Tuning a minibinder against a Nudix hydrolase domain

The starting design was a helical minibinder of 82 residues, set against a Nudix hydrolase domain-containing protein from Bacillota. Its third and fourth helices supplied most of the interface, lying across target loops and neighboring strands. Every structure here was predicted, and every statement about binding was inferred from those models, not measured.

Target sequence: MDITYTAGQEKFNYRVCAVMISGNKILAMHDERSPYFYLPGGRVKMGETAECAVIREVEEELGVTPKIVRPLWLNQGFFTEDVDGLNYHELCIYFLTDISETGLHDKGERFTVNEGKHVHIFEWLPFERLRDEYFYPVFLKESIFDLPRHFELRTENELTDRSFRNVQ

Starting binder sequence: SKRKRKFKKLVRKYLRKFRRKVGKEVKKLEKKVEKLIKKLDEDEDDNDLGYVQIQLALRDFSHEKGLSKEIVEFRKERRKEL

The two are predicted to dock like this:
């Protein structure tokens, strides 16, 4: 069972993403139903660790078993999703993930994976290219050039009328 | 179907935008895309392959001709249709 719930006009998600790097390129995906680039990943399930979740998502999406190098960020995202009009509160843990022993590099700069009628397109994107792409998460367009050495907490608030409680 | 009709309308809109930016250089892309549209119309299975082929053709052309802004606009507008 995915760790997600809706309360009124608010929706909570707990997700993980895999940051997979080869040289100066990051692996991203898109498809007909998601016309923006995004990272492999998905929701964490009840009773599942974040590490197990990201391994499971990479296995499901790419058919390979990755190795986790380290966590990079916990991002606290606040945004409105146009499709459902809900205000999302999203926790996403990003893991630096090693796929160097998996053979994925042999598939070329762009490859596809079929899931029934759905086609997922994977591309190795140079870091410099991210700024010119429709790409999520937006903060990674800059942060990819300087990955943290230690696990960092981040906040990305896209809701202009939301105020956070100040505890000073 | 409404999915196909909306998509084709959007694709043709952006072919016109590409033509305004690069002129006659878009001709090969236009011919390729119209062939792919015919194949999409003939496909009675509701799968993504035909849509993906057209989108990749636009993306590859945009990369070749420096139309990054236009392809990003296309993708953002496509998201609004979904």
């Amino acid at each position: 069972m995915d760790i997600t719930y809706t309360a009124g006009q608010e929706k909570f998600n707990y997700r993980v993403c895999a940051v997979m790097i080869s040289g100066n390129k990051i692996l991203a995906m898109h498809d007909e139903r998601s016309p923006y680039f995004y990272l492999p990943g998905g929701r964490v399930k009840m009773g599942e660790t974040a590490e197990c979740a990201v391994i499971r998502e990479v296995e499901e999406e790419l058919g390979v078993t990755p190795k986790i190098v380290r966590p990079l960020w916990l991002n606290q995202g606040f945004f409105t999703e146009d499709v459902d009009g809900l205000n999302y509160h999203e926790l996403c843990i990003y893991f630096l993930t090693d796929i160097s022993e998996t053979g994925l590099h042999d598939k070329g700069e762009r490859f596809t994976v079929n899931e029934g009628k759905h086609v997922h397109i994977f591309e190795w994107l140079p870091f410099e290219r991210l700024r010119d792409e429709y790409f999520y998460p937006v903060f990674l367009k800059e942060s990819i050039f300087d990955l943290p050495r230690h696990f960092e907490l981040r906040t990305e608030n896209e809701l202009t009328d939301r105020s956070f409680r100040n505890v000073q | 179907s409404k999915r196909k009709r909306k998509f084709k309308k959007l694709v043709r809109k952006y072919l016109r935008k590409f033509r305004r930016k690069v002129g006659k250089e878009v001709k090969k892309l236009e011919k390729k895309v119209e062939k792919l549209i015919k194949k999409l119309d003939e496909d009675e299975d509701d799968n993504d392959l035909g849509y993906v082929q057209i989108q990749l053709a636009l993306r590859d052309f945009s990369h070749e001709k420096g139309l990054s802004k236009e392809i990003v606009e296309f993708r953002k507008e496509r998201r609004k249709e979904l």

On the binder's third helix, V52 and L56 rested on target strands around I121, while R59 and D60 formed salt bridges. The fourth helix laid V72, R75, K76 and R79 over the target's P35 and Y134 region. In a binder loop, D48 hydrogen-bonded to the target's K117 and H118.

The first mutant combined D48S, Y51R and R59A, and was expected to hurt binding badly. No reliable complex could be modelled. The mutations shortened the binder's loop aspartate, replaced a ring lying against target E32, and removed the arginine that paired with target E123 and E133. Any of these could have mattered, and the starting design stayed.

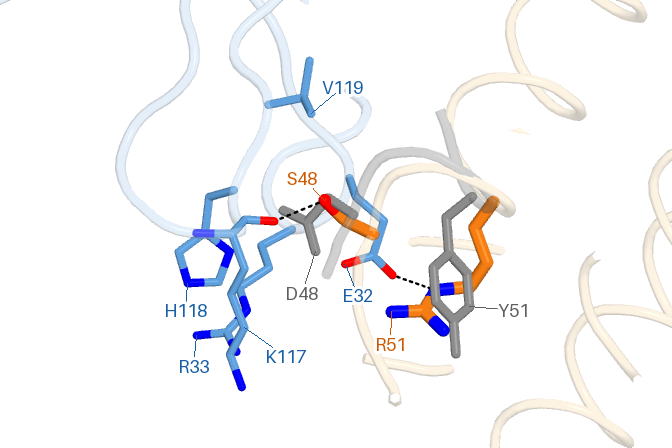
D48S and Y51R near target E32, K117 and H118, with old side chains in gray, new ones in orange and target residues in blue. The close-ups each come from a single predicted structure, whose polar contacts are dashed; the text follows the consensus of the predictions, so the two can differ.

R59E, R75M and L82Q together were expected to hurt. Binder E59 hydrogen-bonded to target H30, but it put a negative charge beside target E123, where arginine had made a salt bridge. M75 kept contact with target P35 and Y134 without the old hydrogen bonds, and Q82 bonded to the backbone of target E32. The charge reversal was a plausible culprit, though it was not isolated. None of these mutations was kept.

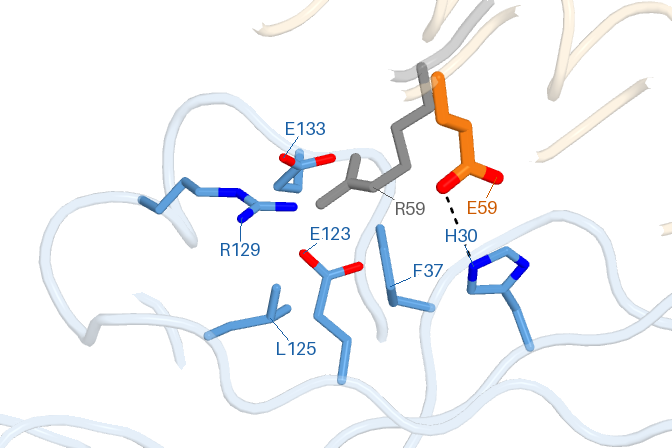
R59E among target H30, F37, E123 and E133.

On its own, R75L was expected to help. The binder's arginine had hydrogen-bonded to target H30 and the P35 backbone, whereas leucine simply nestled against target P35 and Y134. Binder R59 now reached H30 and the P35 backbone, giving up its salt bridge to target E123 and its closeness to the positive target R129. Leucine probably suited the proline and tyrosine rings while leaving room for R59. This became the best design so far.

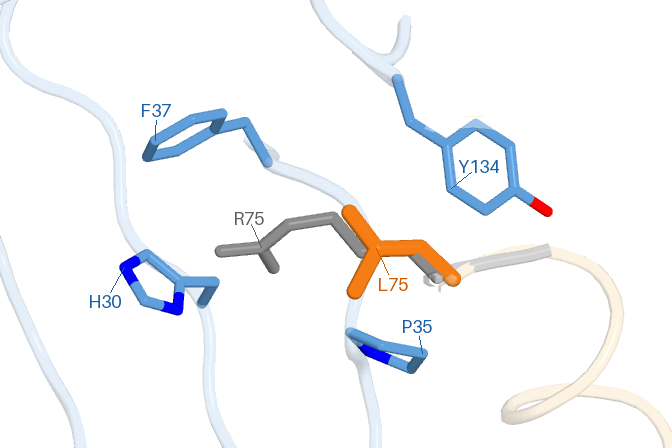
R75L beside target P35 and Y134.

Adding L56T and R79K was also expected to help, and both were carried forward. Binder T56 touched target R110, as leucine had. K79 kept the contacts with target P35 and Y36 and the salt bridge to target E81, but lost the hydrogen bonds to target Y134 and Y136. Elsewhere, binder V52 moved from target V119 toward D31 and E32. The shorter side chains may have let the helices settle differently, but neither could be credited alone.

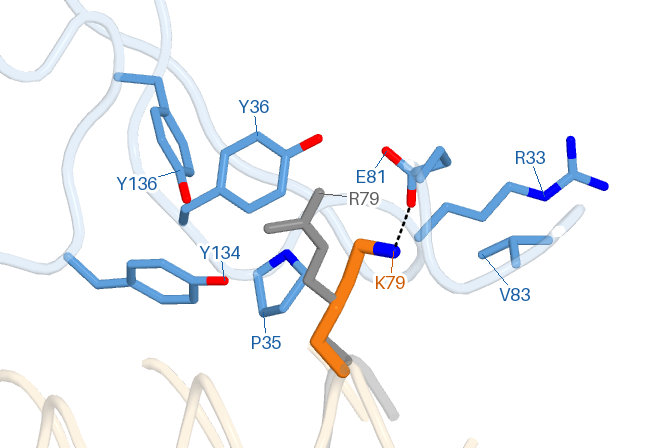
R79K near target P35, Y36, E81 and Y134.

The mutation I71S was expected to help, and it joined the best design so far. Neither isoleucine nor serine at this fourth-helix position touched the target consistently. Binder Q55 gained a hydrogen bond to the target D31 backbone and L82 met target R33, while binder R78 lost a bond to the target E32 backbone. Any benefit was presumably indirect, and the contacts did not establish its cause.

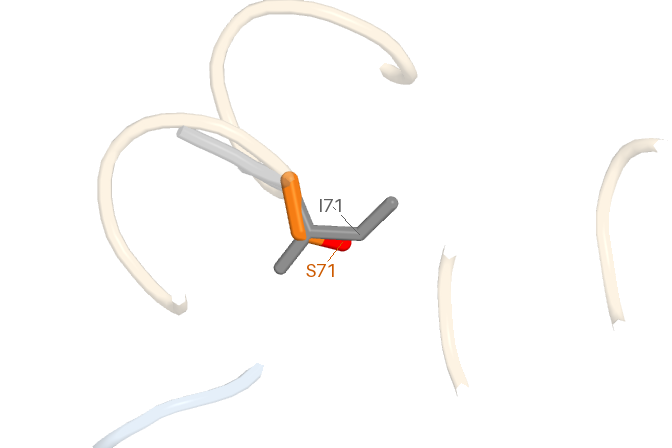
I71S, with no target residue close enough to be drawn.

The pair D45W and L75E was expected to hurt severely and was discarded. The models gave no dependable placement for this mutant. Binder D45 had made a backbone hydrogen bond with target K117, and L75 had covered target P35 and Y134. Glutamate would be a poor partner for those rings, although the bulky tryptophan could also have disturbed the binder's loop.

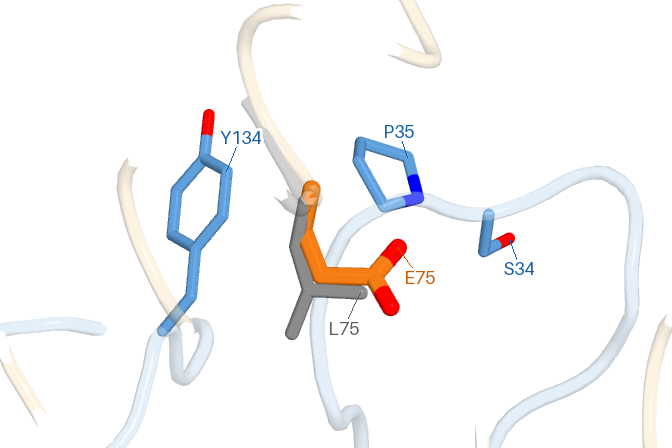
L75E next to target S34, P35 and Y134.

V52E alone was expected to hurt a great deal. The binder's valine had sat against target D31, E32 and I121. Glutamate kept those neighbors and added hydrogen bonds to target H30 and the D31 and E32 backbone, but brought its charge close to D31. Binder Q55 lost its bond to that residue, and binder R78 left target P35. Enclosing a carboxylate beside an acidic loop probably cost more than the new bonds repaid, so valine stayed.

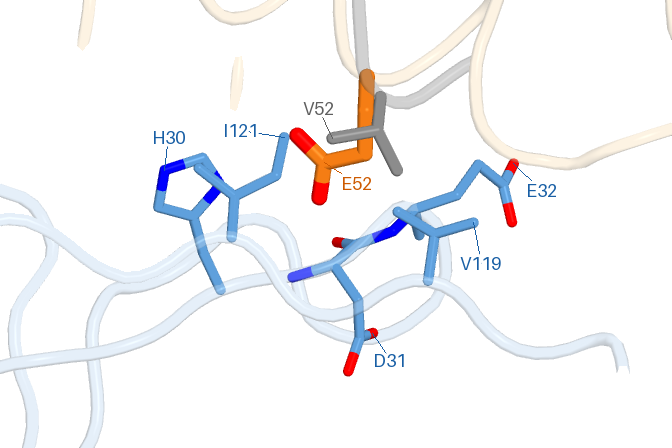
V52E among target H30, D31, E32 and I121.

With G50L, V72I and L82Q, predicted binding was about unchanged. Binder position 50 had no lasting target contact in either form, and I72 met target E133 and Y134 as valine had. Q82 exchanged leucine's contact with target E32 for a hydrogen bond to its backbone, while binder Q55 lost its bond to target D31. The mutant was not adopted.

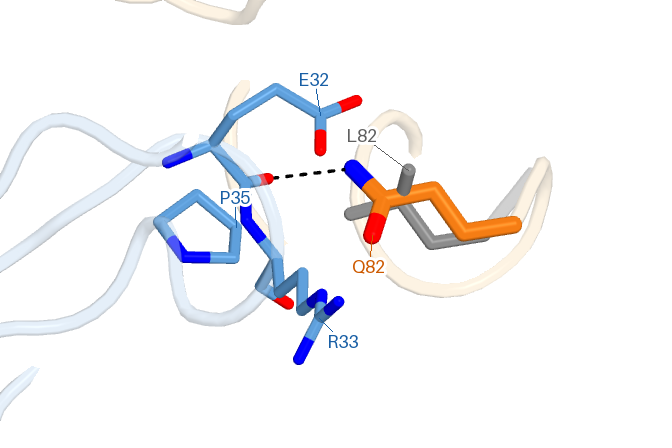
L82Q by target E32, R33 and P35.

Little difference was expected from D45N with T56I. Binder N45 preserved the hydrogen bond to target K117, as suits an interaction made through the backbone. Threonine 56 had only grazed target H30, R110 and I121, and isoleucine pressed against them more fully, but binder Q55 again lost its bond to target D31. Fuller contact brought no net gain, and the best design so far stood.

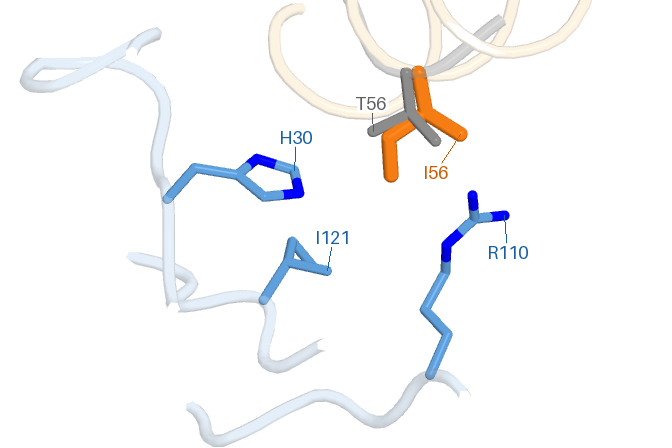
T56I facing target H30, R110 and I121.

A mutant carrying D45L, R59I and L82I was expected to hurt heavily. It could not be placed on the target with confidence and was dropped. Binder R59 had touched target F37, hydrogen-bonded to target H30 and the P35 backbone, and paired with target E133. Isoleucine could supply none of that polar chemistry, making it a likely cause, though changes at binder D45, by target K117, and binder L82, by target E32 and R33, may have contributed.

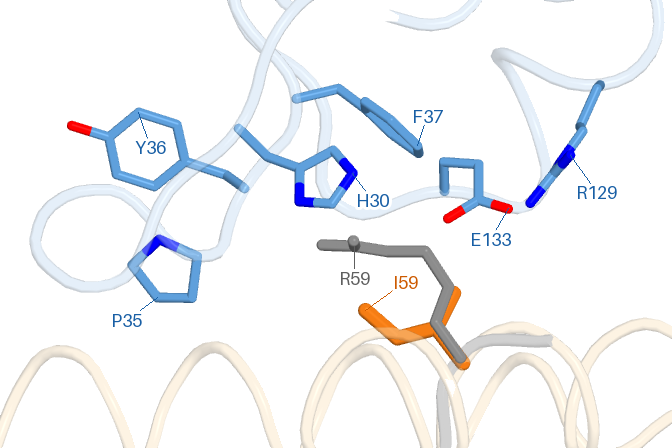
R59I laid onto the earlier design's pose, near target H30, P35, F37 and E133.

Tested singly, V72I was expected to neither help nor hurt. Both binder side chains lay against target E133 and Y134, so the extra carbon apparently found nothing useful to do. Valine was retained.

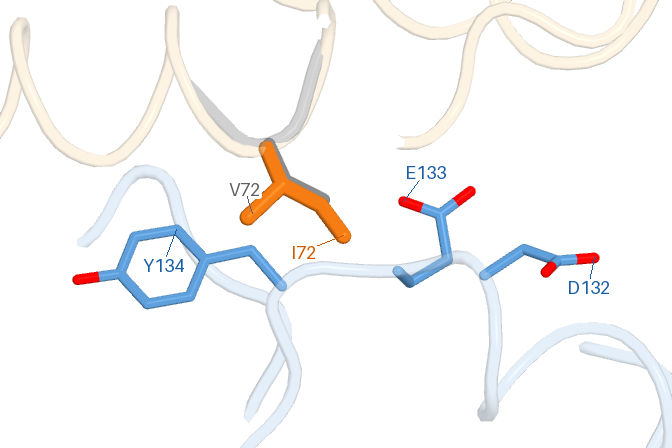
V72I alongside target D132, E133 and Y134.

L82Q by itself likewise left predicted binding about the same. The binder's terminal residue still touched target R33 and traded its contact with target E32 for a backbone hydrogen bond. The exchange seemed an even one, and it was not kept.

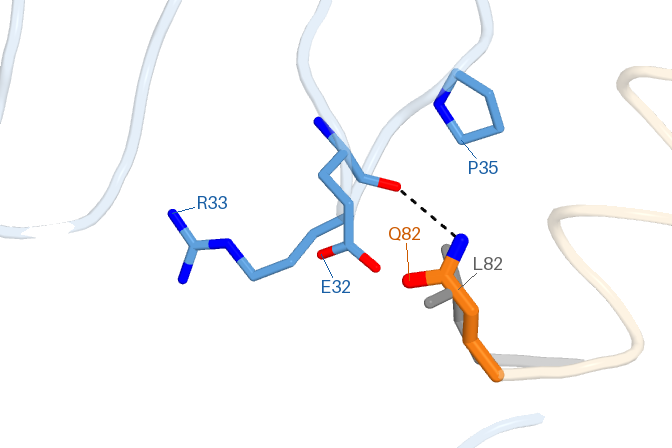
L82Q near target E32, R33 and P35.

Combining K39E, S62A and L82Q was expected to help, and all three entered the best design so far. Binder Q82 made the same contacts as when tested alone, while positions 39 and 62, on the second and third helices, had no persistent target contact before or after. Since L82Q alone had been neutral, the gain probably required K39E, S62A or both. Alanine favors helices, and K39E reduced the binder's positive charge, but the contacts did not explain the result.

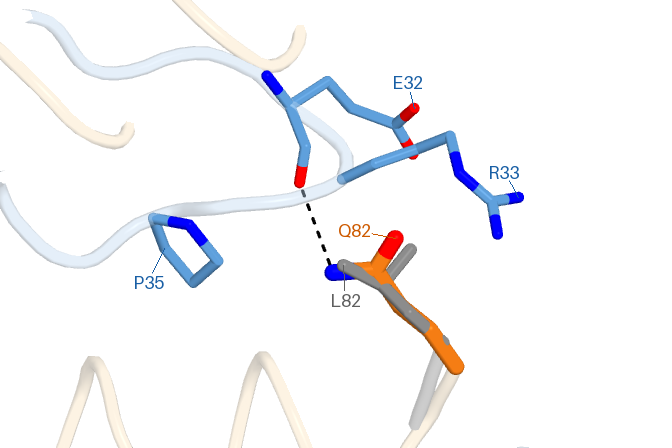
L82Q with target E32, R33 and P35.

Q55R with R59K was expected to hurt sharply. Binder R55 kept the bond to the target D31 backbone and added a hydrogen bond to target H30 and a salt bridge to target E32. K59 stayed against target F37 but lost arginine's links to target H30, P35 and E133, pairing instead with target E123, close to the positive R129. Lysine may have been unable to reproduce arginine's spread of hydrogen bonds, or R55 may have competed for H30. Both mutations were set aside.

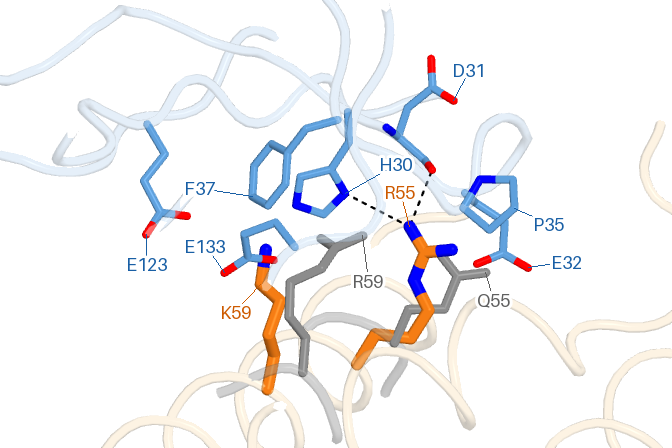
R59K and Q55R amid target H30, D31, E32, E123 and E133.

A large loss was expected from Q55E, D60S and K76R, which gave no trustworthy complex and were not kept. Glutamate at binder position 55 could not donate glutamine's side-chain hydrogen bonds and would bring negative charge toward target D31. D60S removed the salt bridge to target R110, and K76R altered a residue resting on target Y134. Their effects could not be separated.

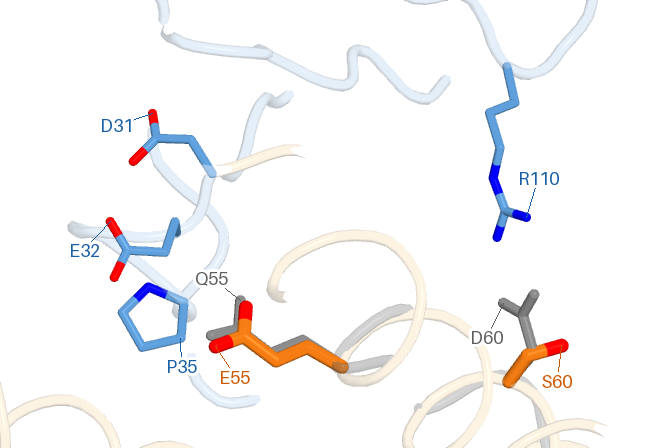
D60S and Q55E laid onto the earlier design's pose, near target D31, E32 and R110.

Q55L, D60Q and K79P were together expected to hurt greatly, and the binder's position again became uncertain. Leucine could not make binder Q55's bond to the target D31 backbone, and Q60 lacked the charge to pair with target R110. Binder K79 had bonded to the target R33 backbone and touched target P35 and Y36, and proline there could also have broken the helix. This mutant was rejected.

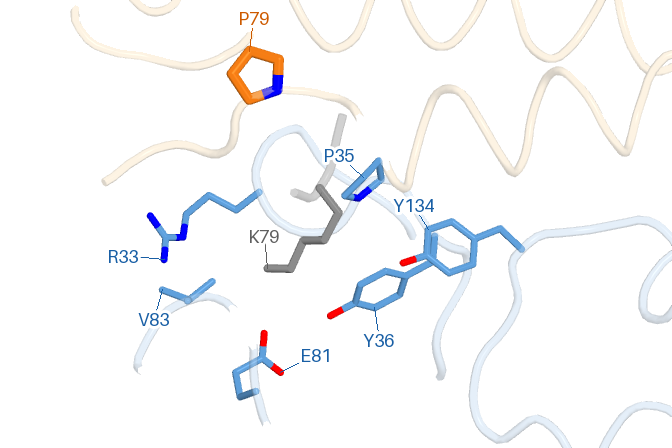
K79P laid onto the earlier design's pose, near target R33, P35 and Y36.

The best design overall carried K39E, L56T, S62A, I71S, R75L, R79K and L82Q. It was expected to bind far better than the start, and its interface was modelled with confidence.

Final binder sequence: SKRKRKFKKLVRKYLRKFRRKVGKEVKKLEKKVEKLIKELDEDEDDNDLGYVQIQTALRDFAHEKGLSKESVEFLKERKKEQ

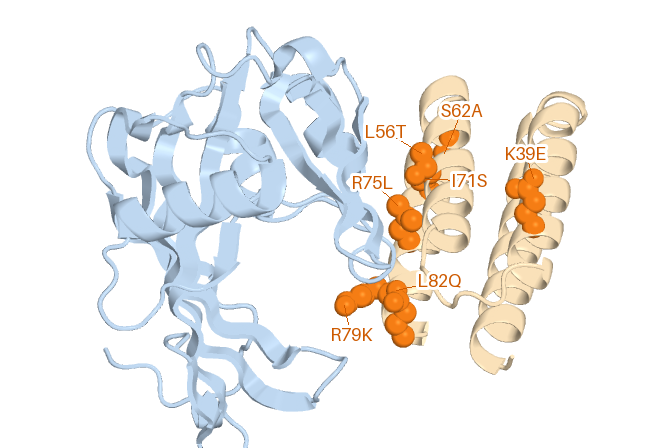
The whole final complex, with the target pale blue, the binder pale orange and side chains that differ from the start as orange spheres.

For this target, the predictions favored leucine at binder position 75 against target P35 and Y134, supported by valine or isoleucine at 72 and lysine at 79. They favored a small nonpolar residue at binder position 52, beside target D31, E32 and I121. The preferred polar contacts ran from binder R59 to target H30, P35 and E133, from binder Q55 to the target D31 backbone, from binder D60 to target R110, and from binder D48 to target K117 and H118. Every mutant altering one of those binder residues fared worse, although each also carried other mutations. Binder positions 56 and 82 appeared more tolerant, and changes away from the interface could help. The predictions argued against an acid at binder position 52 and, less directly, against acids at 55, 59 or 75 and proline in the fourth helix.